The target was a PTS EIIB type-3 domain-containing protein from Clostridium. EIIB domains belong to the phosphotransferase system, which bacteria use to import and phosphorylate sugars.

Target sequence: MKKVLVMCKGTGQSIAFKKATLEFAEKNTLDIEWIFANENQYGEIVEKDNIDLVLISPEMLVVDAKVKKDLDLKGIKYYSAKGSDFGLRRIDTIVTAIKPLLG

The binder was a 120-residue nanobody, numbered here sequentially along its chain: QLQLVESGGGLVQPGGSLRLSCEASGFTTVIPKMGWYRQAPGKQRELVAYIFYSGRATYADSVKGRFTISRDNAKNTVYLQMNSLRPEDTAIYYCAKASLRSLAPKDVYWGKGTPVTVSS

Co-folded model of the target and the binder:
């Protein structure tokens, strides 16, 4: 089963995104293991788990370049969600974009 | 350390009530489906109820209308409210983590179990 780590800050917007993502996965029987973590938590997670993809939310703007550099060094794939897709909870669009990256 | 820890079991008279709890700890992934199974002496382990992250729940026919499953996603905890208990509800009750696609025993992560005895 593929593991996707969503980097987000636990705001109301990211809480809504989490709920929408998990309800979409339930409705569609989407067998992805979801992890939600902030910029201070993700490093330990990617070292201890086999993360197939990091989904970077627009909430990570300030640290985006640093996180991408770190993930590149570790050979971990990532996808940056568009602000509109994240804010409007277009989960189907995001899943369609990330599926080819999961292999 | 991945753990599912059940509590709330015990001895109760027929017609009584118990509330079981199960706390999941050590899981980094969101648990999309949690549930309760039970195993009576000499019988195979059977599904009692399961609940999705959304709160949507399903029950075995034998417990419908008497048992209610719920979850607190912030605490990674699932509950089973058992009302109108009968002697045939006597069993060890196991908390379980399941995938969205399968409830097969091989695909389920099991708790240690909590015994429930319903007798006069």
């Amino acid at each position: 089963m593929k593991k996707v780590l969503v980097m987000c800050k636990g705001t109301g917007q990211s809480i809504a995104f989490k709920k929408a993502t998990l309800e979409f996965a339930e409705k569609n029987t989407l067998d992805i293991e979801w992890i939600f973590a902030n910029e201070n938590q993700y490093g330990e997670i990617v070292e201890k788990d086999n993360i197939d993809l990091v989904l970077i939310s627009p909430e990570m703007l300030v640290v985006d370049a640093k996180v991408k550099k770190d993930l590149d060094l570790k050979g971990i794939k990532y996808y940056s969600a568009k602000g509109s897709d994240f804010g409007l909870r277009r989960i189907d669009t995001i899943v369609t974009a990330i599926k080819p990256l999961l292999g | 350390q991945l753990q599912l820890v059940e509590s709330g079991g015990g001895l109760v008279q027929p017609g009584g009530s118990l509330r079981l709890s199960c706390e999941a700890s050590g899981f980094t992934t969101v648990i999309p489906k949690m549930g309760w199974y039970r195993q009576a002496p000499g019988k195979q382990r059977e599904l009692v109820a399961y609940i999705f992250y959304s709160g949507r729940a399903t029950y075995a026919d034998s417990v419908k209308g008497r048992f209610t499953i719920s979850r607190d996603n912030a605490k990674n905890t699932v509950y089973l409210q058992m009302n109108s208990l009968r002697p045939e509800d006597t069993a060890i009750y196991y908390c379980a983590k399941a995938s969205l696609r399968s409830l097969a025993p091989k695909d389920v992560y099991w708790g240690k179990g909590t015994p429930v005895t319903v007798s006069s």

The site spanned a target helix carrying L22, A25 and E26, a loop with T29 and D31, and a strand from E33 to F36. Every structure below was predicted, and every verdict on binding was computed from those models rather than measured.

In the starting binder's CDR1, T28 hydrogen-bonded to target D49, and T29 lay against target E33 and I35. Binder V30 touched target L22 and F36 while pairing its backbone with that of target W34. In CDR2, Y53 rested on target L22, while F52, S54 and R56 gathered around target E26. In CDR3, L100 met target A25 and E26, and R101 reached target T29 and D31.

## Round 1: R56->S and R101->E

R56->S with R101->E made predicted binding far weaker. The two arginines had formed salt bridges with target E26 and D31, respectively, and the variant could not be placed reliably on the target. Removing two positive charges and adding a negative one probably suited this acidic surface poorly. The starting design remained the current lead.

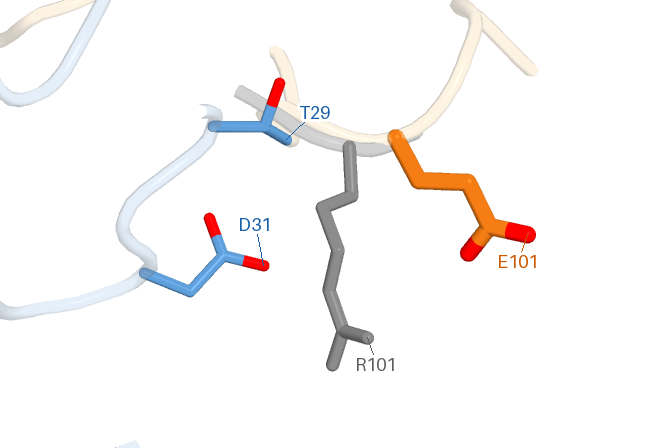
R101->E laid onto the earlier pose near target T29 and D31, with the old side chain gray, the new one orange and target residues blue. Only one of the repeated predictions is pictured each time, with dashes for its possible hydrogen bonds; a bond that most other predictions lack is treated as absent in the text.

## Round 2: V30->K and Y53->F

The binder with V30->K and Y53->F was a far weaker predicted hit than the current lead. No dependable pose emerged. Lysine brought a charge to a position that had nestled against the hydrophobic target residues L22 and F36, while phenylalanine merely removed a hydroxyl from the ring on L22. That made lysine the likelier cause, though neither edit was tested alone.

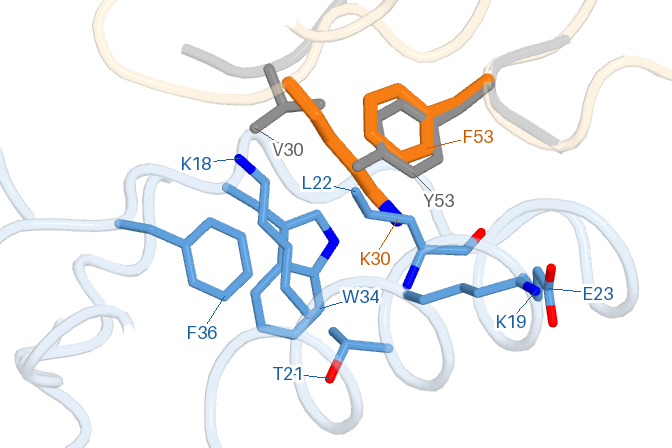
V30->K and Y53->F laid onto the earlier pose, with target residues including L22, W34 and F36.

## Round 3: T29->D and F52->N

Here's what T29->D and F52->N did to this binder: they sharply lowered predicted affinity. The modelled placement became uncertain. An aspartate at binder position 29 may have been repelled by target E33, and asparagine offered less surface than phenylalanine to lay against target E26. Either could have contributed.

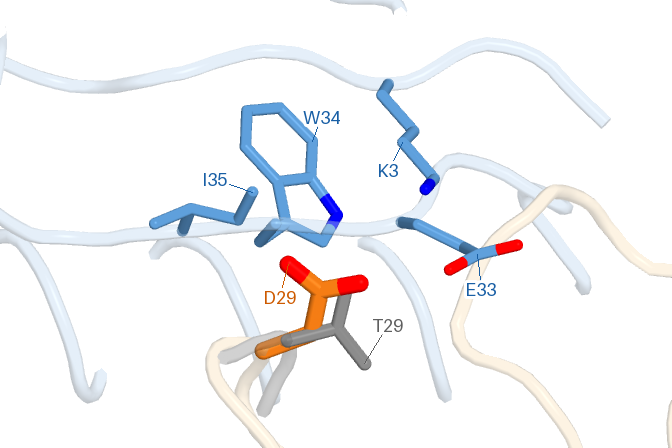
T29->D superimposed on the earlier pose beside target K3, E33, W34 and I35.

## Round 4: T29->A

T29->A made predicted binding stronger, and this variant became the current lead. The threonine had touched target E33 and I35. Alanine kept only the E33 contact, while neighbouring binder T28 settled against I35. A small, uncharged side chain may have let CDR1 sit more comfortably along the target strand.

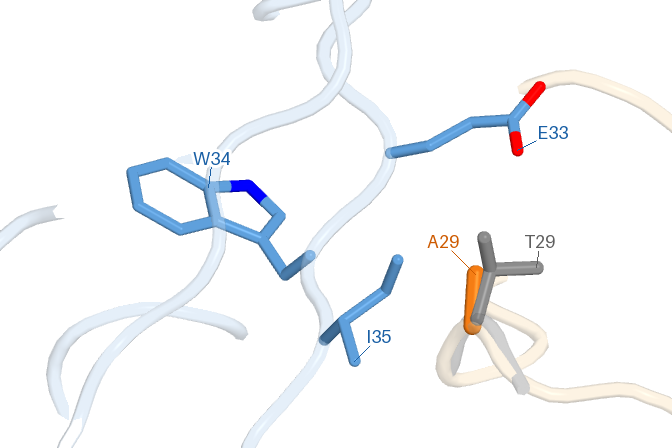
T29->A beside target E33, W34 and I35.

## Round 5: P32->L and L103->T

With P32->L and L103->T, the binder was a stronger predicted hit, and both edits were carried forward. The proline had made no consistent contact, whereas leucine reached target L22. Binder position 103 had no lasting contact before or after.

Elsewhere, the backbones of binder L100 and R101 gained hydrogen bonds to target D31, and L100 left target E26. Extra hydrophobic packing was a plausible source of the gain, but the two edits were not separated.

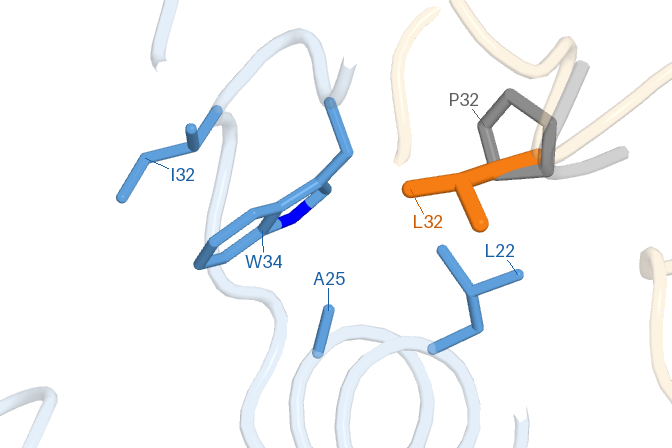
P32->L among target L22, A25, I32 and W34.

## Round 6: S54->P and S99->K

S54->P and S99->K together lowered predicted affinity steeply. The model found no convincing way to seat the binder. Its S54 had hydrogen-bonded to target E26, and proline has neither a hydroxyl nor a backbone NH to donate. Binder S99 had only grazed target M1 and D31, and whether a long lysine could fit there remained unresolved.

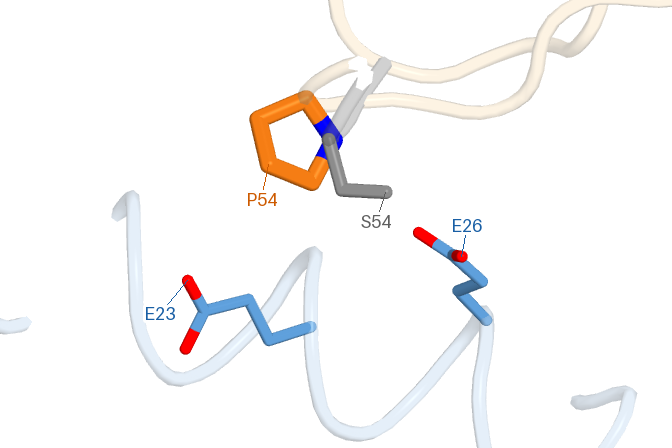
S54->P laid onto the earlier pose near target E23 and E26.

## Round 7: Y53->D and R101->Y

Y53->D plus R101->Y made computed binding much weaker. There was no trustworthy pose to inspect. Aspartate replaced the ring on target L22 with a negative charge, while tyrosine could not reproduce the arginine's salt bridge to target D31. CDR2 and CDR3 may both have lost their footing.

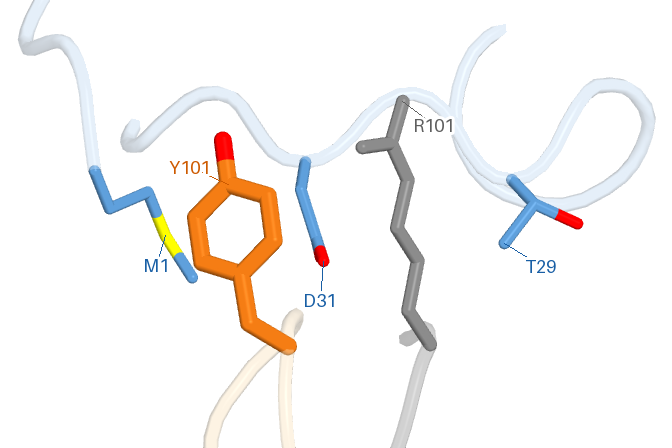
R101->Y overlaid on the earlier pose with target M1, T29 and D31.

## Round 8: V30->L and K97->Y

The binder carrying V30->L and K97->Y was predicted to be a much weaker hit than the current lead. Its position on the target was uncertain. Leucine is hydrophobic like valine but longer and differently branched, so it may have fitted poorly against target L22 and F36. Binder K97 had only brushed target E33, though replacing it could have altered the shape of CDR3.

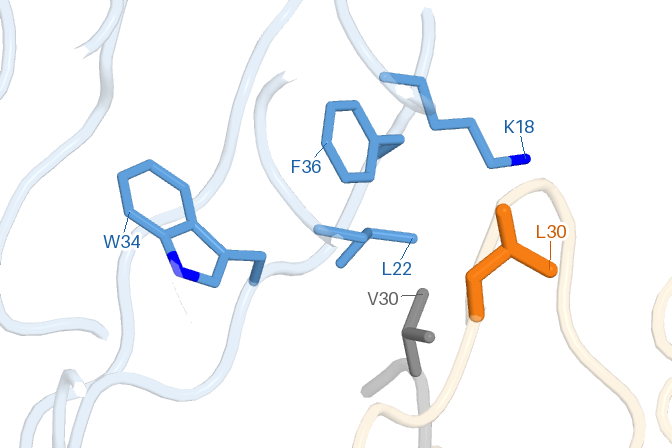
V30->L with target K18, L22, W34 and F36.

## Round 9: Y53->L and L100->H

Here's what Y53->L and L100->H did: they greatly reduced expected affinity. Binder Y53 had covered target L22, and binder L100 had leaned on target T29 while its backbone bonded to target D31. The variant gave no reliable pose, so the lost aromatic ring and the more polar histidine both remained possible causes.

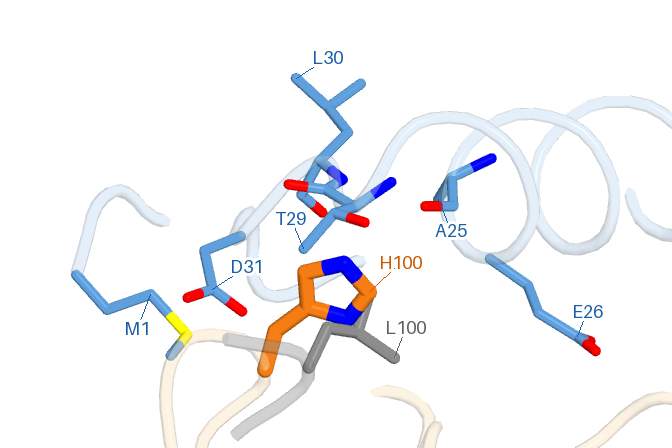
L100->H laid onto the earlier pose, with target residues including A25, E26, T29 and D31.

## Round 10: R56->M

R56->M made modelled binding weaker. The salt bridge to target E26 disappeared, and methionine found no stable contact of its own. The backbones of binder Y53 and S54 picked up hydrogen bonds to E26, while that of binder R101 lost its bond to target D31. A positive charge near this acidic patch appeared more useful than a neutral chain.

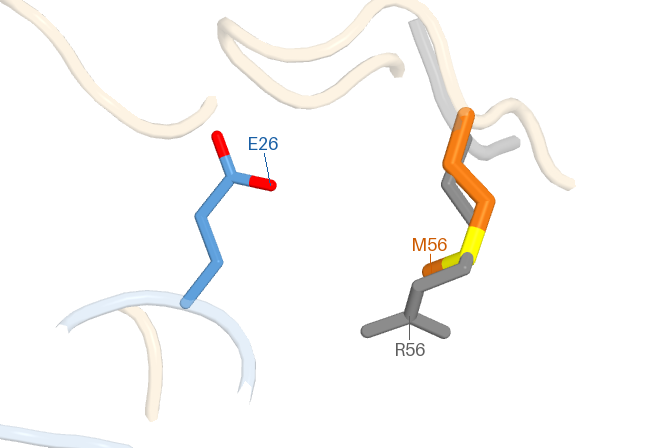
R56->M beside target E26.

## Round 11: V30->F and S99->Y

The variant with V30->F and S99->Y was a weaker predicted hit than the current lead. Phenylalanine preserved the backbone bond to target W34 and the contact with L22, but no longer touched F36. Binder T28 also came away from target I45.

There were gains as well: the new tyrosine lay against target M1 and D31, and binder A29, Y53 and S54 added contacts with target I35, E23 and E26, respectively. A poorer fit around binder position 30 may have outweighed them, though the paired edits left that open.

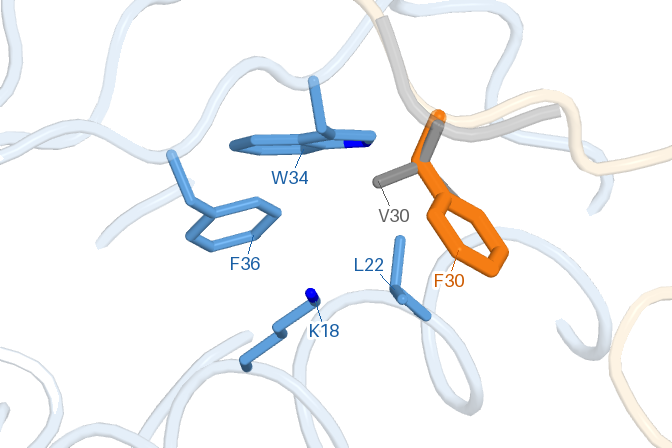
V30->F among target K18, L22, W34 and F36.

## Round 12: T28->R

T28->R kept predicted affinity about the same and was not carried forward. Arginine retained the threonine's contacts with target I35 and I45 and added salt bridges to target E44 and D49. Meanwhile, binder R101 lost its salt bridge to target D31. The changes may have offset one another, or the new bridges may have been worth little, as is common for charges exposed to water.

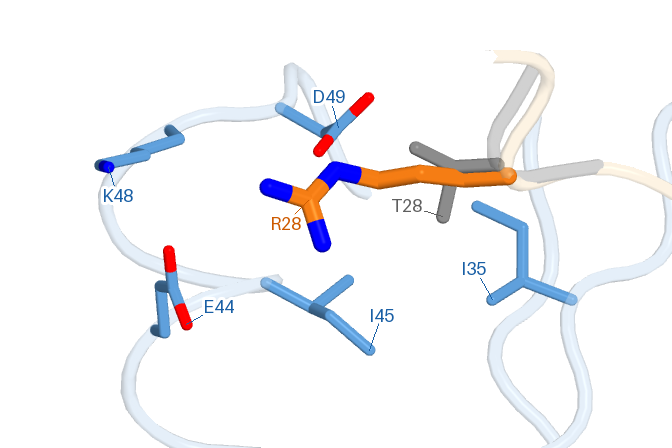
T28->R with target I35, E44, I45, K48 and D49.

## Round 13: R101->Y

R101->Y alone made predicted binding weaker. Tyrosine still rested on target T29 and D31 and hydrogen-bonded to D31. However, the salt bridge was gone, as were the bonds from the binder backbone at positions 100 and 101 to D31 and a bond to the backbone of target T29. The drop was smaller than in round 7, suggesting that Y53->D had added to the damage there.

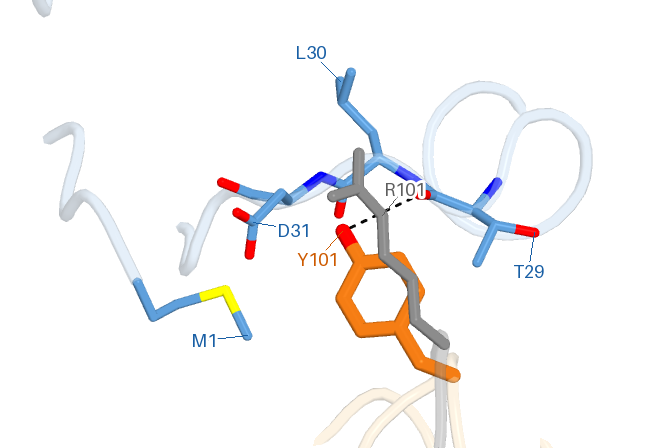
R101->Y against target M1, T29, L30 and D31.

## Round 14: Y53->E

The binder with Y53->E came out as a weaker computed hit than the current lead. Both side chains touched target L22, so the contacts alone did not explain the result. A charged glutamate was probably a poorer partner for leucine than an aromatic ring, especially on a helix that also carried target E23 and E26.

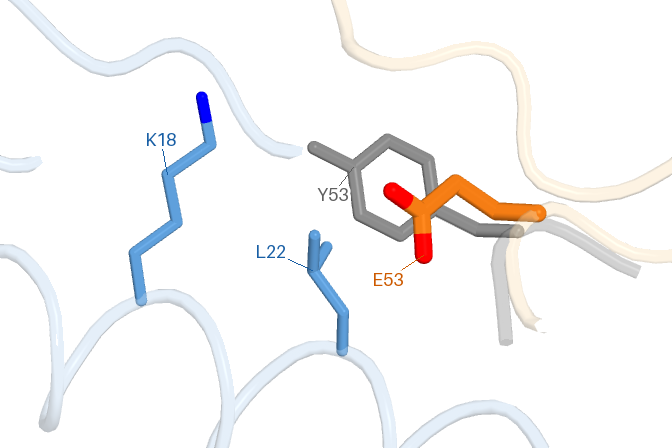
Y53->E near target K18 and L22.

## Round 15: L32->Y and L100->S

Here's what L32->Y and L100->S did to predicted affinity: they lowered it by a wide margin. The binder adopted a different pose. Its position 32 moved from target L22 to N28, and its position 100 gave up target T29 and D31 for a glancing contact with K27. One or both leucines had probably helped hold the earlier orientation.

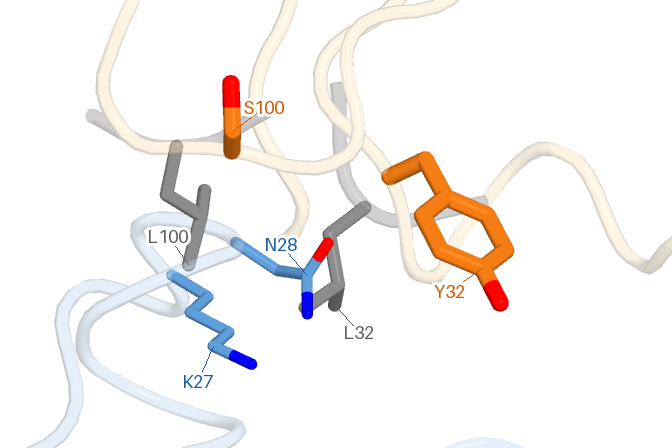
L32->Y and L100->S near target K27 and N28, with the old binder laid onto the new pose.

## Round 16: L100->Y

L100->Y made predicted binding far weaker. Tyrosine spread across target A25, E26 and T29, but its backbone no longer bonded to target D31, and binder L32 lost touch with target L22. The larger ring may have wedged the surfaces apart, gaining local contact at the expense of the surrounding fit.

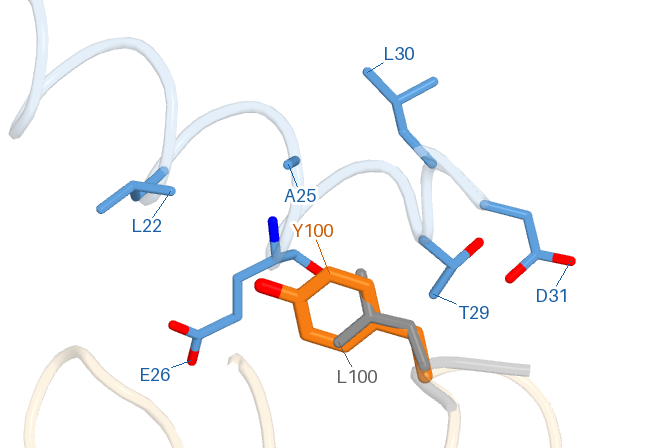
L100->Y with target residues including L22, A25, E26, T29 and D31.

## Round 17: F52->L and S99->T

The binder with F52->L and S99->T was a far stronger predicted hit and became the current lead. Leucine stayed against target E26, and threonine made firmer contact with target M1 than serine had. The backbones of binder Y53 and S54 gained hydrogen bonds to E26, and binder L100 touched it again, although binder R56 lost its salt bridge.

The smaller leucine may have let CDR2 close around that glutamate, but neither edit was tested alone. The same backbone bonds had appeared in round 10, so they were unlikely to be the whole explanation.

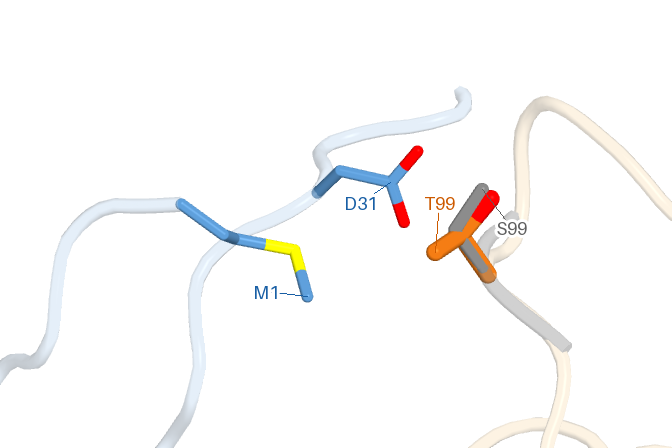
S99->T beside target M1 and D31.

## What the predictions favored

The best design of the series carried T29->A, P32->L, F52->L, S99->T and L103->T. It had a confidently modelled interface and was predicted to bind far better than the start.

Final sequence: QLQLVESGGGLVQPGGSLRLSCEASGFTAVILKMGWYRQAPGKQRELVAYILYSGRATYADSVKGRFTISRDNAKNTVYLQMNSLRPEDTAIYYCAKATLRSTAPKDVYWGKGTPVTVSS

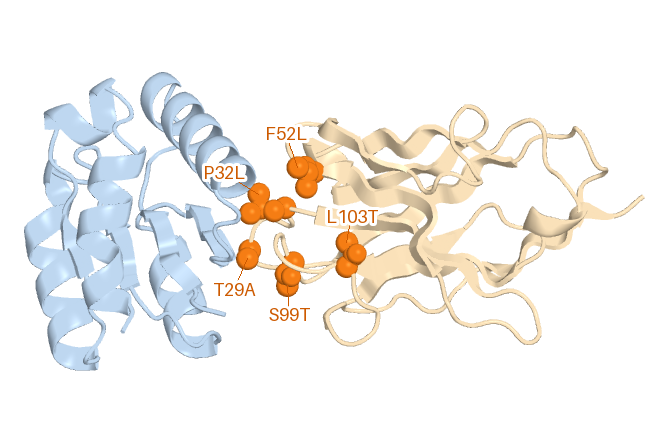
The whole final complex, with the target pale blue, the binder pale orange and side chains that differ from the start as orange spheres.

Along the target strand and around target L22, the predictions favored closely fitting, largely nonpolar binder residues: a small alanine at 29, valine at 30 with its backbone paired to target W34, leucine at 32 and tyrosine at 53. Binder position 28 accepted either threonine or arginine.

Around target E26, the preferred binder had leucine at 52 and a hydrogen-bonding serine at 54. Arginine at 56 fared better than methionine, although its salt bridge was absent from the final model. In CDR3, the favored arrangement put threonine at 99 against target M1, leucine at 100 between the target's helix and loop, and arginine at 101 in a salt bridge with target D31, which also accepted bonds from the binder backbone.

The predictions argued most directly against glutamate at binder position 53 and tyrosine at 100 or 101. Paired edits also cast doubt on acidic residues at 29 and 101, larger or charged ones at 30, and proline at 54. Overall, they favored moderately sized hydrophobic side chains and well-placed hydrogen-bond donors for target E26 and D31 over added bulk.